Mutations in a helical minibinder designed against DszE

The target was the bacterial protein DszE, with the sequence: MAKLVLINGSPSAQSRTGRLLDHFATELERDGWTVDHLALRTLPAVALLGADFAAPDLIAARERVEAAAAIIVATPVYKGAYTGLLKAFIDVLPQRALVDKSVLPIASGGTLAHYGVIDHALKPVLAALGATFTLPGLFVLDTDLKSAEAGGGFSAEILLRLESARLALGRLHGLTIRPATEADLPLRQYGS

The starting binder was a 64-residue miniprotein: MSEKELKRAFERAVRAINKVTDDMFKALDGLDEEVKEILISIGLDIIEKLYVLYKLLERKIEER

Predicted structure:
């Protein structure tokens, strides 16, 4: 019923951000979202860089974005900002592409010095597309993603932050998501 | 303070904020959508700022 597009701006086929987004998509589907993972690296590069608005794959990608009630925009930090791949896709979207949609930005990087990238680089571009409500977003450190890569599950803290984002999206769109109960949490947190 | 104690404190804070946000959201049932949006945004913003603080403190503990 509720449609969500995950825009993955990583140029890497085996990106750490992509694995986090796949996990997040699984959780969002359990919440009742129809999730569409749009990996921008799979779009035709010549059409993107040439802004070929008539290219069939770009038309289809724009229609997927248009149909969504919520958008997740995810990017690794490149040169203190988002990727050129993400911007090339943004440049072929209509001027009002994000009007009436909830937007959740996600950025990943190697240092907390870049945590402001969401506010300083990504949100201004999203606002130019008419995003009237953009959530604060999540900044994810590469070390949090590398831990997941080492064959373990994701850390408890990244899973809790993803849960918080799922709660926010669900509430904005009328989906019922059960927060963790006292049985699911340390007793000291609720029973003390 | 150990890294384990710091991690637990962060996790407890996130769960508490989510619980408070949920309780307040239910109490606002039937109120203006703008107020609900602000509440949701504030809750998530606090969590993300605490994450930044948590990671800075974690580094300080690791340095010593």
């Amino acid at each position: 019923m509720a449609k969500l597009v995950l825009i993955n701006g990583s140029p890497s086929a085996q990106s750490r951000t992509g694995r986090l987004l796949d996990h997040f998509a699984t959780e969002l589907e359990r919440d009742g979202w129809t999730v569409d993972h749009l990996a921008l690296r799979t779009l035709p590069a010549v059409a993107l860089l040439g802004a070929d608005f008539a290219a069939p794959d770009l038309i289809a990608a724009r229609e997927r974005v248009e149909a969504a009630a919520a958008i997740i925009v995810a990017t690794p930090v490149y040169k203190g900002a988002y990727t050129g791949l993400l911007k090339a896709f943004i440049d072929v979207l209509p001027q009002r592409a994000l009007v009436d949609k909830s937007v959740l930005p996600i950025a990943s990087g190697g240092t907390l010095a870049h945590y402001g990238v969401i506010d300083h680089a990504l949100k201004p571009v999203l606002a130019a597309l008419g995003a009237t409500f953009t959530l604060p977003g999540l900044f994810v450190l590469d070390t949090d993603l590398k831990s997941a890569e080492a064959g373990g599950g994701f850390s408890a803290e990244i899973l809790l932050r993803l849960e918080s984002a799922r709660l926010a999206l669900g509430r904005l769109h009328g989906l019922t998501i059960r927060p963790a109960t006292e049985a699911d949490l340390p007793l000291r947190q609720y029973g003390s | 303070m150990s890294e384990k104690e710091l991690k637990r404190a962060f996790e407890r804070a996130v769960r508490a904020i989510n619980k408070v946000t949920d309780d307040m959201f239910k109490a606002l049932d039937g109120l203006d959508e703008e107020v609900k949006e602000i509440l949701i945004s504030i809750g998530l913003d606090i969590i993300e700022k605490l994450y930044v603080l948590y990671k800075l403190l974690e580094r300080k503990i690791e340095e010593r």

The binder laid two helices across a site centred on the target helix running from Ala156 to Leu172, where hydrophobic side chains alternate with charged ones such as Glu157, Arg161 and Arg171. Neighbouring strands and loops supplied Phe133, Pro136, Leu138 and Leu141. All structures and binding effects described here were computed, not measured. Each mutant was compared with its parent, the best design up to that point, and its mutations were kept only if it became the new parent.

The first mutant was Glu33→Met + Glu37→Gln, in the binder's second helix. Glu33 had no steady contact, and Glu37 lay against the target's Phe133 and Leu172. With these mutations in place, the binder was predicted to outperform the starting design, and it became the parent. Gln37 kept both contacts and Met33 grazed Leu172. Removing negative charge beside a hydrophobic patch probably helped, although binder Lys55 lost its salt bridge to target Asp144.

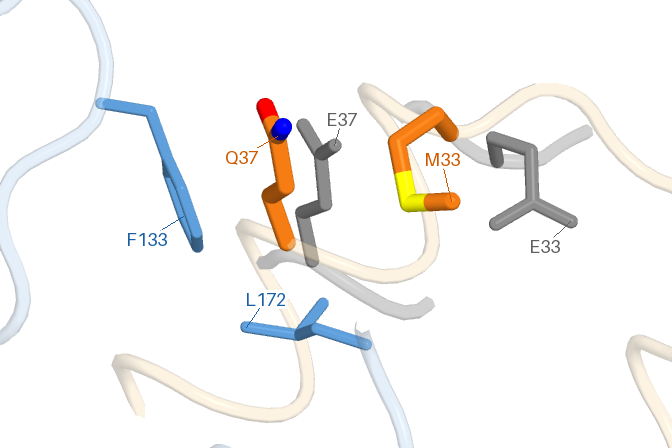
Glu37→Gln and Glu33→Met beside target Phe133 and Leu172, with old side chains in gray, new ones in orange and target residues in blue. Throughout, dashed lines are the polar contacts of just the one model drawn; the text goes by what most predictions agree on, which may be fewer bonds.

Arg15→Asp + Asn18→Lys + Phe25→Glu altered the first helix. Arg15 had brushed target Leu160 and Ala180, Asn18 had hydrogen-bonded to Ser164 and touched Leu167, and Phe25 had rested on Arg171. Our calculations indicated that the combination strongly disfavored complex formation. Lys18 and Glu25 formed salt bridges with target Glu163 and Arg171, respectively, but these apparently could not repay losses that included the Ser164 hydrogen bond and the aromatic cover over Arg171.

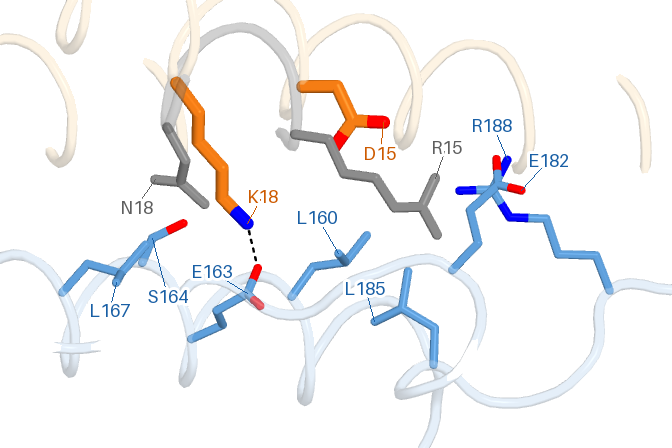
Asn18→Lys and Arg15→Asp near target Leu160, Glu163, Ser164 and Leu167.

In Glu11→Leu + Asp23→Glu + Leu56→Ile, the original Glu11 touched target Leu160 and sat near the like charge of Glu157, Asp23 had no steady contact, and Leu56 met Leu112. Once these mutations were introduced, the modelled interaction strengthened, giving a new parent. Leu11 nestled among target Ala156, Glu157 and Leu160, whereas Glu23 stayed off the interface and Ile56 only skimmed Leu112. Exchanging a repulsive charge for hydrophobic contact was the likeliest cause, though it was not tested alone.

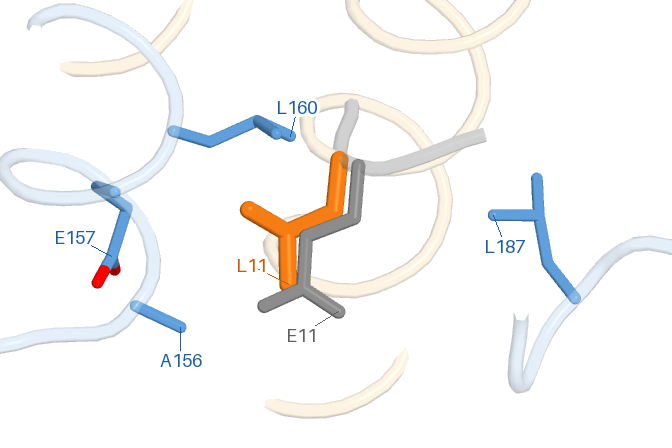
Glu11→Leu among target Ala156, Glu157, Leu160 and Leu187.

Arg12→Ile + Tyr51→His replaced an arginine lying on target Leu187 and a tyrosine that hydrogen-bonded to Asp144 while leaning on Arg161. This mutant was predicted to underperform the parent. Ile12 made no lasting contact, and His51 hydrogen-bonded to Arg161 instead of Asp144. Either loss might have contributed.

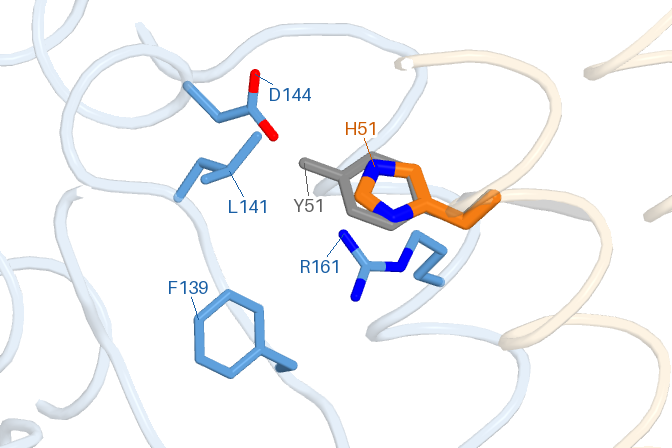
Tyr51→His with target Phe139, Leu141, Asp144 and Arg161.

Leu11→Ser + Gln37→Asn + Ile47→Leu changed the leucine bedded on target Ala156, Glu157 and Leu160, the glutamine on Phe133, and an isoleucine just reaching Arg161 and Ser164. By our calculations, complex formation was strongly disfavored. Asn37 still met Phe133 and Leu47 remained peripheral, but Ser11 kept only a faint contact with Leu160. A small polar residue probably left this hydrophobic surface uncovered.

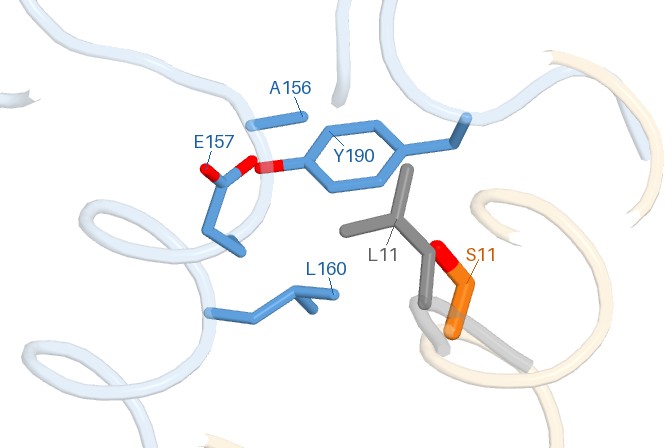
Leu11→Ser with target Ala156, Glu157, Leu160 and Tyr190.

Before Phe10→Met + Arg15→Glu + Glu48→Ser, Phe10 covered target Glu157 and Arg161, Arg15 touched Leu160 and Leu187, and Glu48 lay on Leu138 and formed a salt bridge with Arg161. Once the mutations were introduced, the predicted interaction weakened greatly. Met10 no longer reached Arg161, Glu15 left Leu160, and Ser48 traded its salt bridge for a hydrogen bond to the Gly137 backbone. Loosening the hold on Arg161 from both helices was a plausible cause.

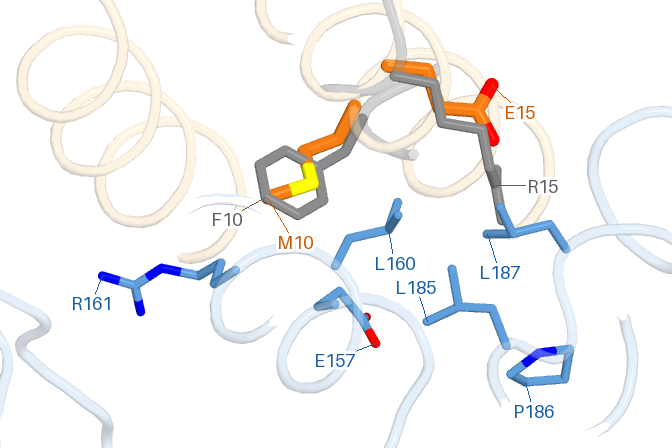
Arg15→Glu and Phe10→Met near target Glu157, Leu160, Arg161 and Leu187.

Phe25→Arg + Ser41→Ala + Tyr51→Val involved the binder's contacts with target Arg171, with Pro136, and with Asp144 and Arg161, respectively. With these in place, the binder fell far behind the parent in the predictions. Arg25 set a positive charge against Arg171, and Val51 could not hydrogen-bond to Asp144, while Ala41 kept Pro136 and added Phe133. Binder Phe10 and Tyr54 also lost contacts nearby. Repulsion at position 25 and the missing ring at 51 were both likely costs.

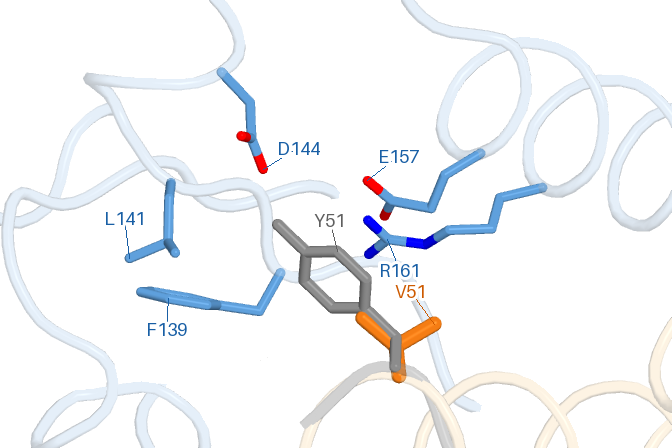
Tyr51→Val with target Leu141, Asp144, Glu157 and Arg161.

Arg8→Glu + Arg59→Glu reversed the charges of two binder residues with no steady target contact. Our calculations indicated that the pair was roughly neutral toward complex formation, so the parent stood. Neither glutamate engaged the target, which probably explained the tolerance.

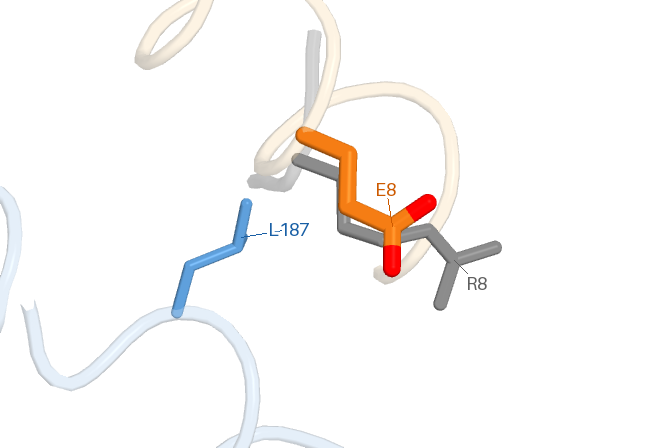
Arg8→Glu near target Leu187.

In Phe25→Val + Gln37→Ile + Leu44→Ala, the outgoing Phe25 rested on target Arg171 and Gln37 on Phe133, while Leu44 sat among Leu135, Pro136, Ser164 and Ala168. The modelled interaction became much weaker. Ile37 gained Leu135 and Leu172, but Val25 lost touch with the target and Ala44 retained only Pro136. The shorter side chains probably left gaps, one at the centre of the interface.

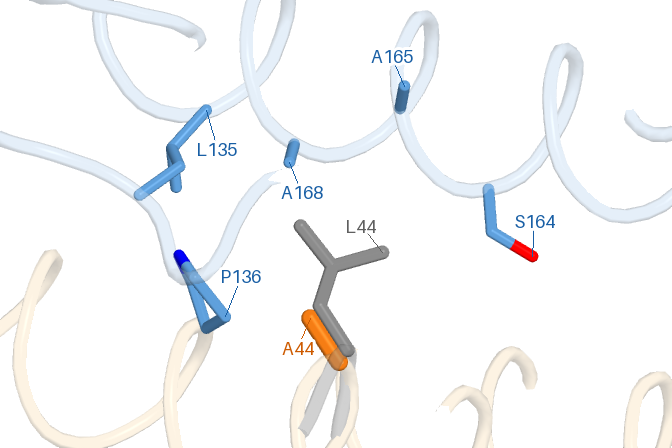
Leu44→Ala among target Leu135, Pro136, Ser164, Ala165 and Ala168.

Asn18→Asp + Leu31→Tyr + Arg59→Glu changed the asparagine that hydrogen-bonded to target Ser164 and touched Leu167, together with a loop leucine and a second-helix arginine, both clear of the target. This binder was predicted to outperform the parent and replaced it. Asp18 preserved the asparagine's contacts, and Tyr31 and Glu59 made no steady ones. Elsewhere, binder Lys7 gained a salt bridge to target Glu149. A carboxylate may accept the serine's hydrogen bond more strongly, but the contacts did not clearly explain the gain.

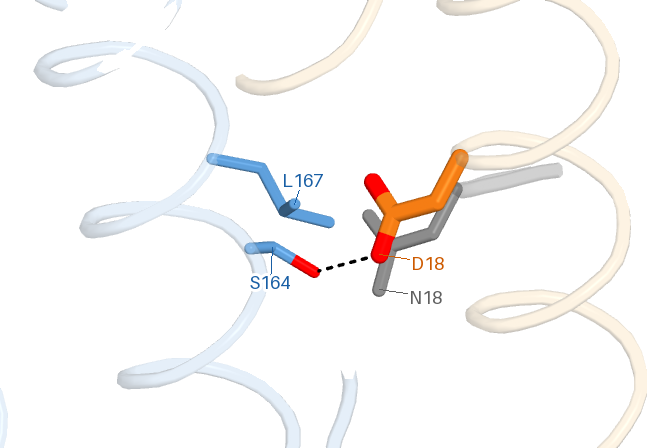
Asn18→Asp beside target Ser164 and Leu167.

Lys7→Val + Asp22→Glu affected two charged contacts in the first helix. Lys7 paired with target Glu149 and Glu157 and touched Tyr190, and Asp22 both paired with and lay against Arg171. Our calculations indicated that the mutations disfavored complex formation. Val7 kept only Tyr190, and Glu22 held the salt bridge without the close packing. Leaving the target's acidic patch without its lysine was the likelier penalty.

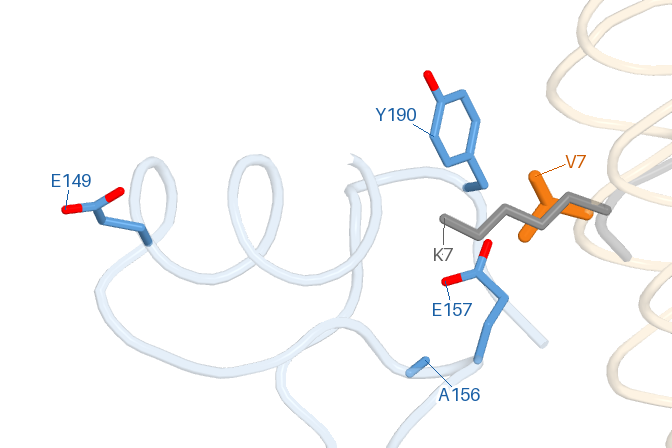
Lys7→Val with target Glu149, Ala156, Glu157 and Tyr190.

Phe25→Lys + Met33→Asn + Ile40→Tyr clustered at one end of the site, where Phe25 met target Arg171, Met33 met Leu172, and Ile40 touched both as well as Ala168. Once they were introduced, the computed interaction weakened sharply. Lys25 scarcely reached Arg171, Asn33 hydrogen-bonded to the Leu172 backbone, and Tyr40 kept the isoleucine's partners. Binder Asp22 and Leu44 lost packing, suggesting that the bulky tyrosine disturbed the fit, on top of the loss of Phe25.

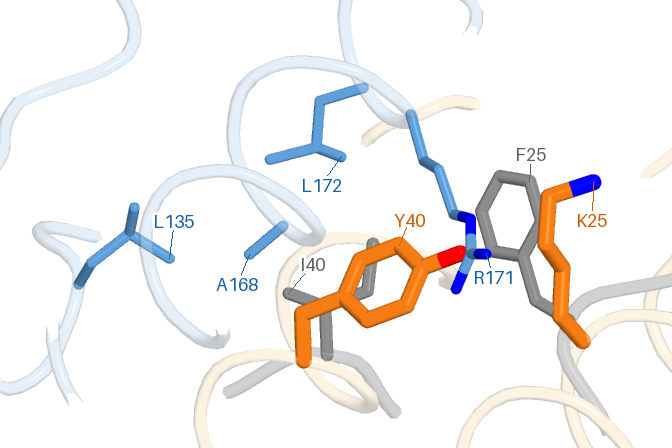
Ile40→Tyr and Phe25→Lys near target Leu135, Ala168, Arg171 and Leu172.

Next came Arg15→Val + Ser41→Tyr + Tyr51→His. In this parent, Arg15 touched target Leu160, paired with Glu163 and hydrogen-bonded to the Ala180 backbone. Ser41 met Phe133, and Tyr51 engaged Leu141, Asp144 and Arg161. The mutant was predicted roughly to match the parent and was not kept. Val15 shifted to Thr181 and Leu185, Tyr41 spread over Phe133, Leu135 and Pro136 and hydrogen-bonded to Lys123, and His51 again bonded to Arg161. Gains may have offset losses, or histidine may have cost little at position 51.

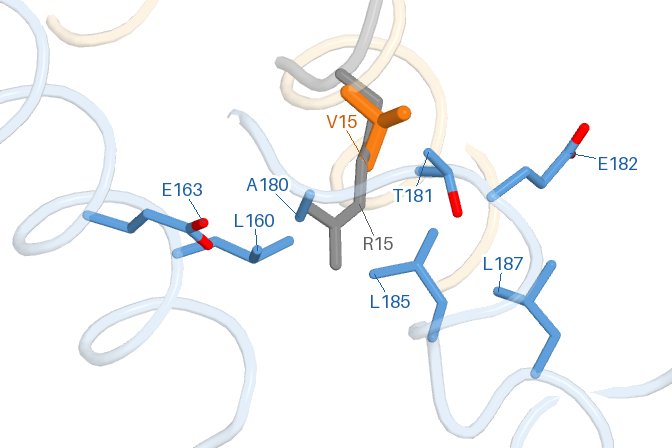
Arg15→Val near target Leu160, Glu163, Thr181 and Leu185.

Lys7→Leu + Leu44→Ile + Glu48→Leu replaced the lysine paired with target Glu149 and Glu157, the central leucine on Leu135, Pro136, Ser164 and Ala168, and the glutamate paired with Arg161. The calculations showed complex formation to be heavily disfavored. Leu7 and Leu48 made only glancing contacts, and Ile44 missed Leu135. Hydrophobic side chains apparently offered little in exchange for the salt bridges.

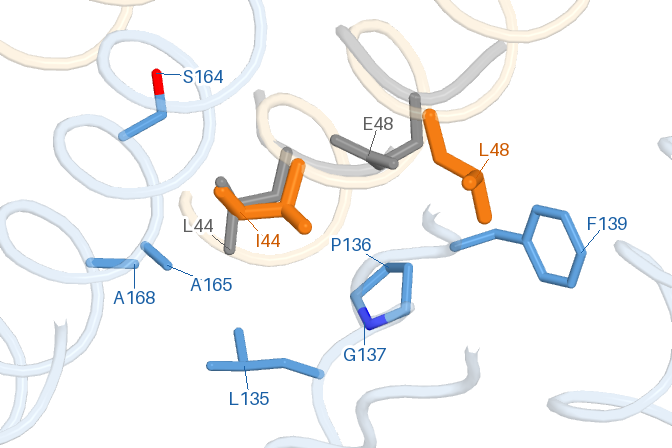
Leu44→Ile and Glu48→Leu with target Leu135, Pro136, Gly137, Phe139 and Ser164.

In Leu11→Phe + Asp18→Ser + Leu44→Glu, Leu11 had spanned target Ala156, Glu157, Leu160, Leu187 and Tyr190, Asp18 had hydrogen-bonded to Ser164, and Leu44 had filled the space between Leu135, Pro136, Ser164 and Ala168. The predicted interaction weakened markedly. Phe11 lost Tyr190, Ser18 lost the hydrogen bond, and Glu44 bonded to Ser164 but left Leu135. Burying a carboxylate in largely nonpolar surroundings was probably costly, though the other mutations may have shared the blame.

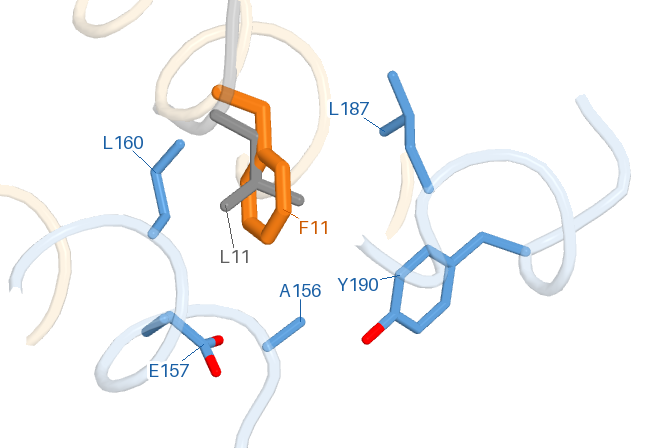
Leu11→Phe among target Ala156, Glu157, Leu160, Leu187 and Tyr190.

Lys4→Arg + Arg15→Leu + Asp45→Ser changed a lysine grazing target Tyr190, the arginine engaging Leu160, Glu163 and Ala180, and an aspartate against Pro136. With these in place, the binder was computed to perform about as well as the parent, which was retained. Arg4 and Ser45 made only light contacts, while Leu15 settled against Leu160, Ala180, Thr181, Glu182 and Leu185. Hydrophobic packing seemed able to stand in for the arginine's polar bonds.

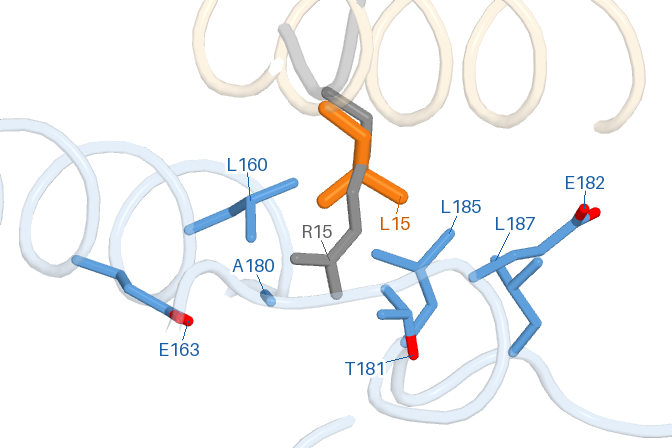
Arg15→Leu with target Leu160, Glu163, Ala180, Thr181, Glu182 and Leu185.

Ser41→Val + Glu48→Val + Lys55→Tyr ran along the second helix, where Ser41 touched target Phe133, Glu48 engaged Leu138 and Arg161, and Lys55 lay on Leu112 and Leu141. Our calculations indicated that the set strongly disfavored complex formation. No reliable binding arrangement emerged, so new contacts could not be assigned. Valine cannot pair with Arg161 and is a poor helix former, but either explanation remained conjecture.

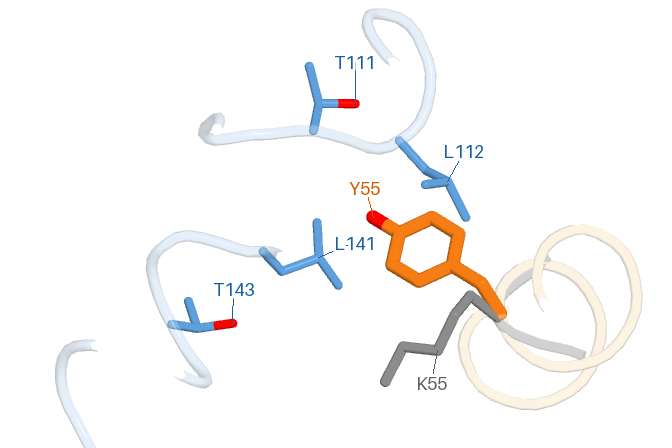
Lys55→Tyr near target Thr111, Leu112, Leu141 and Thr143.

The best design overall carried Glu11→Leu + Asn18→Asp + Asp23→Glu + Leu31→Tyr + Glu33→Met + Glu37→Gln + Leu56→Ile + Arg59→Glu. It was predicted to bind far better than the starting design, with a confidently modelled interface. Its sequence was: MSEKELKRAFLRAVRAIDKVTDEMFKALDGYDMEVKQILISIGLDIIEKLYVLYKILEEKIEER

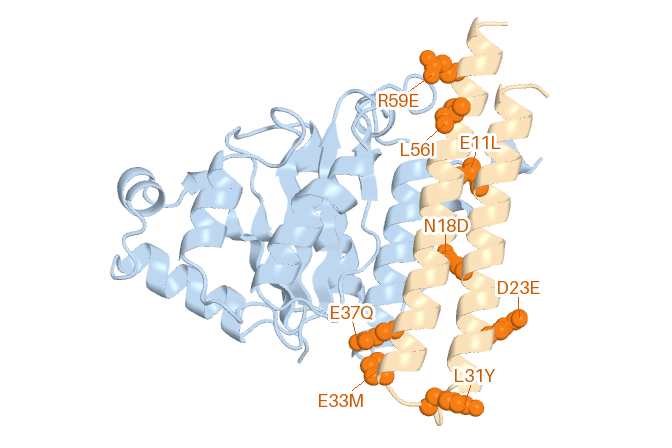
The final complex, with the target in pale blue, the binder in pale orange and side chains that differ from the start as orange spheres.

Because mutations were always combined, the preferences at single positions remained inferences. The predictions favored leucine at binder position 11 over target Leu160, leucine at 44 between Pro136 and Ala168, isoleucine at 40, and uncharged residues at 33 and 37 beside Phe133 and Leu172. Around these hydrophobic contacts they favored complementary charges: Lys7 for the target's Glu149 and Glu157, Asp22 for Arg171, and Glu48 for Arg161. A short hydrogen-bond acceptor at 18 suited Ser164, and aromatic rings at 10, 25 and 51 suited the flanks of the two target arginines. Position 15 tolerated arginine, valine or leucine, whereas both mutants with an acid there fared poorly. The predictions argued against shrinking or charging the leucines at 11 and 44, replacing Phe25, especially with a positive charge facing Arg171, and giving up the salt bridges at 7 and 48 for hydrophobic side chains.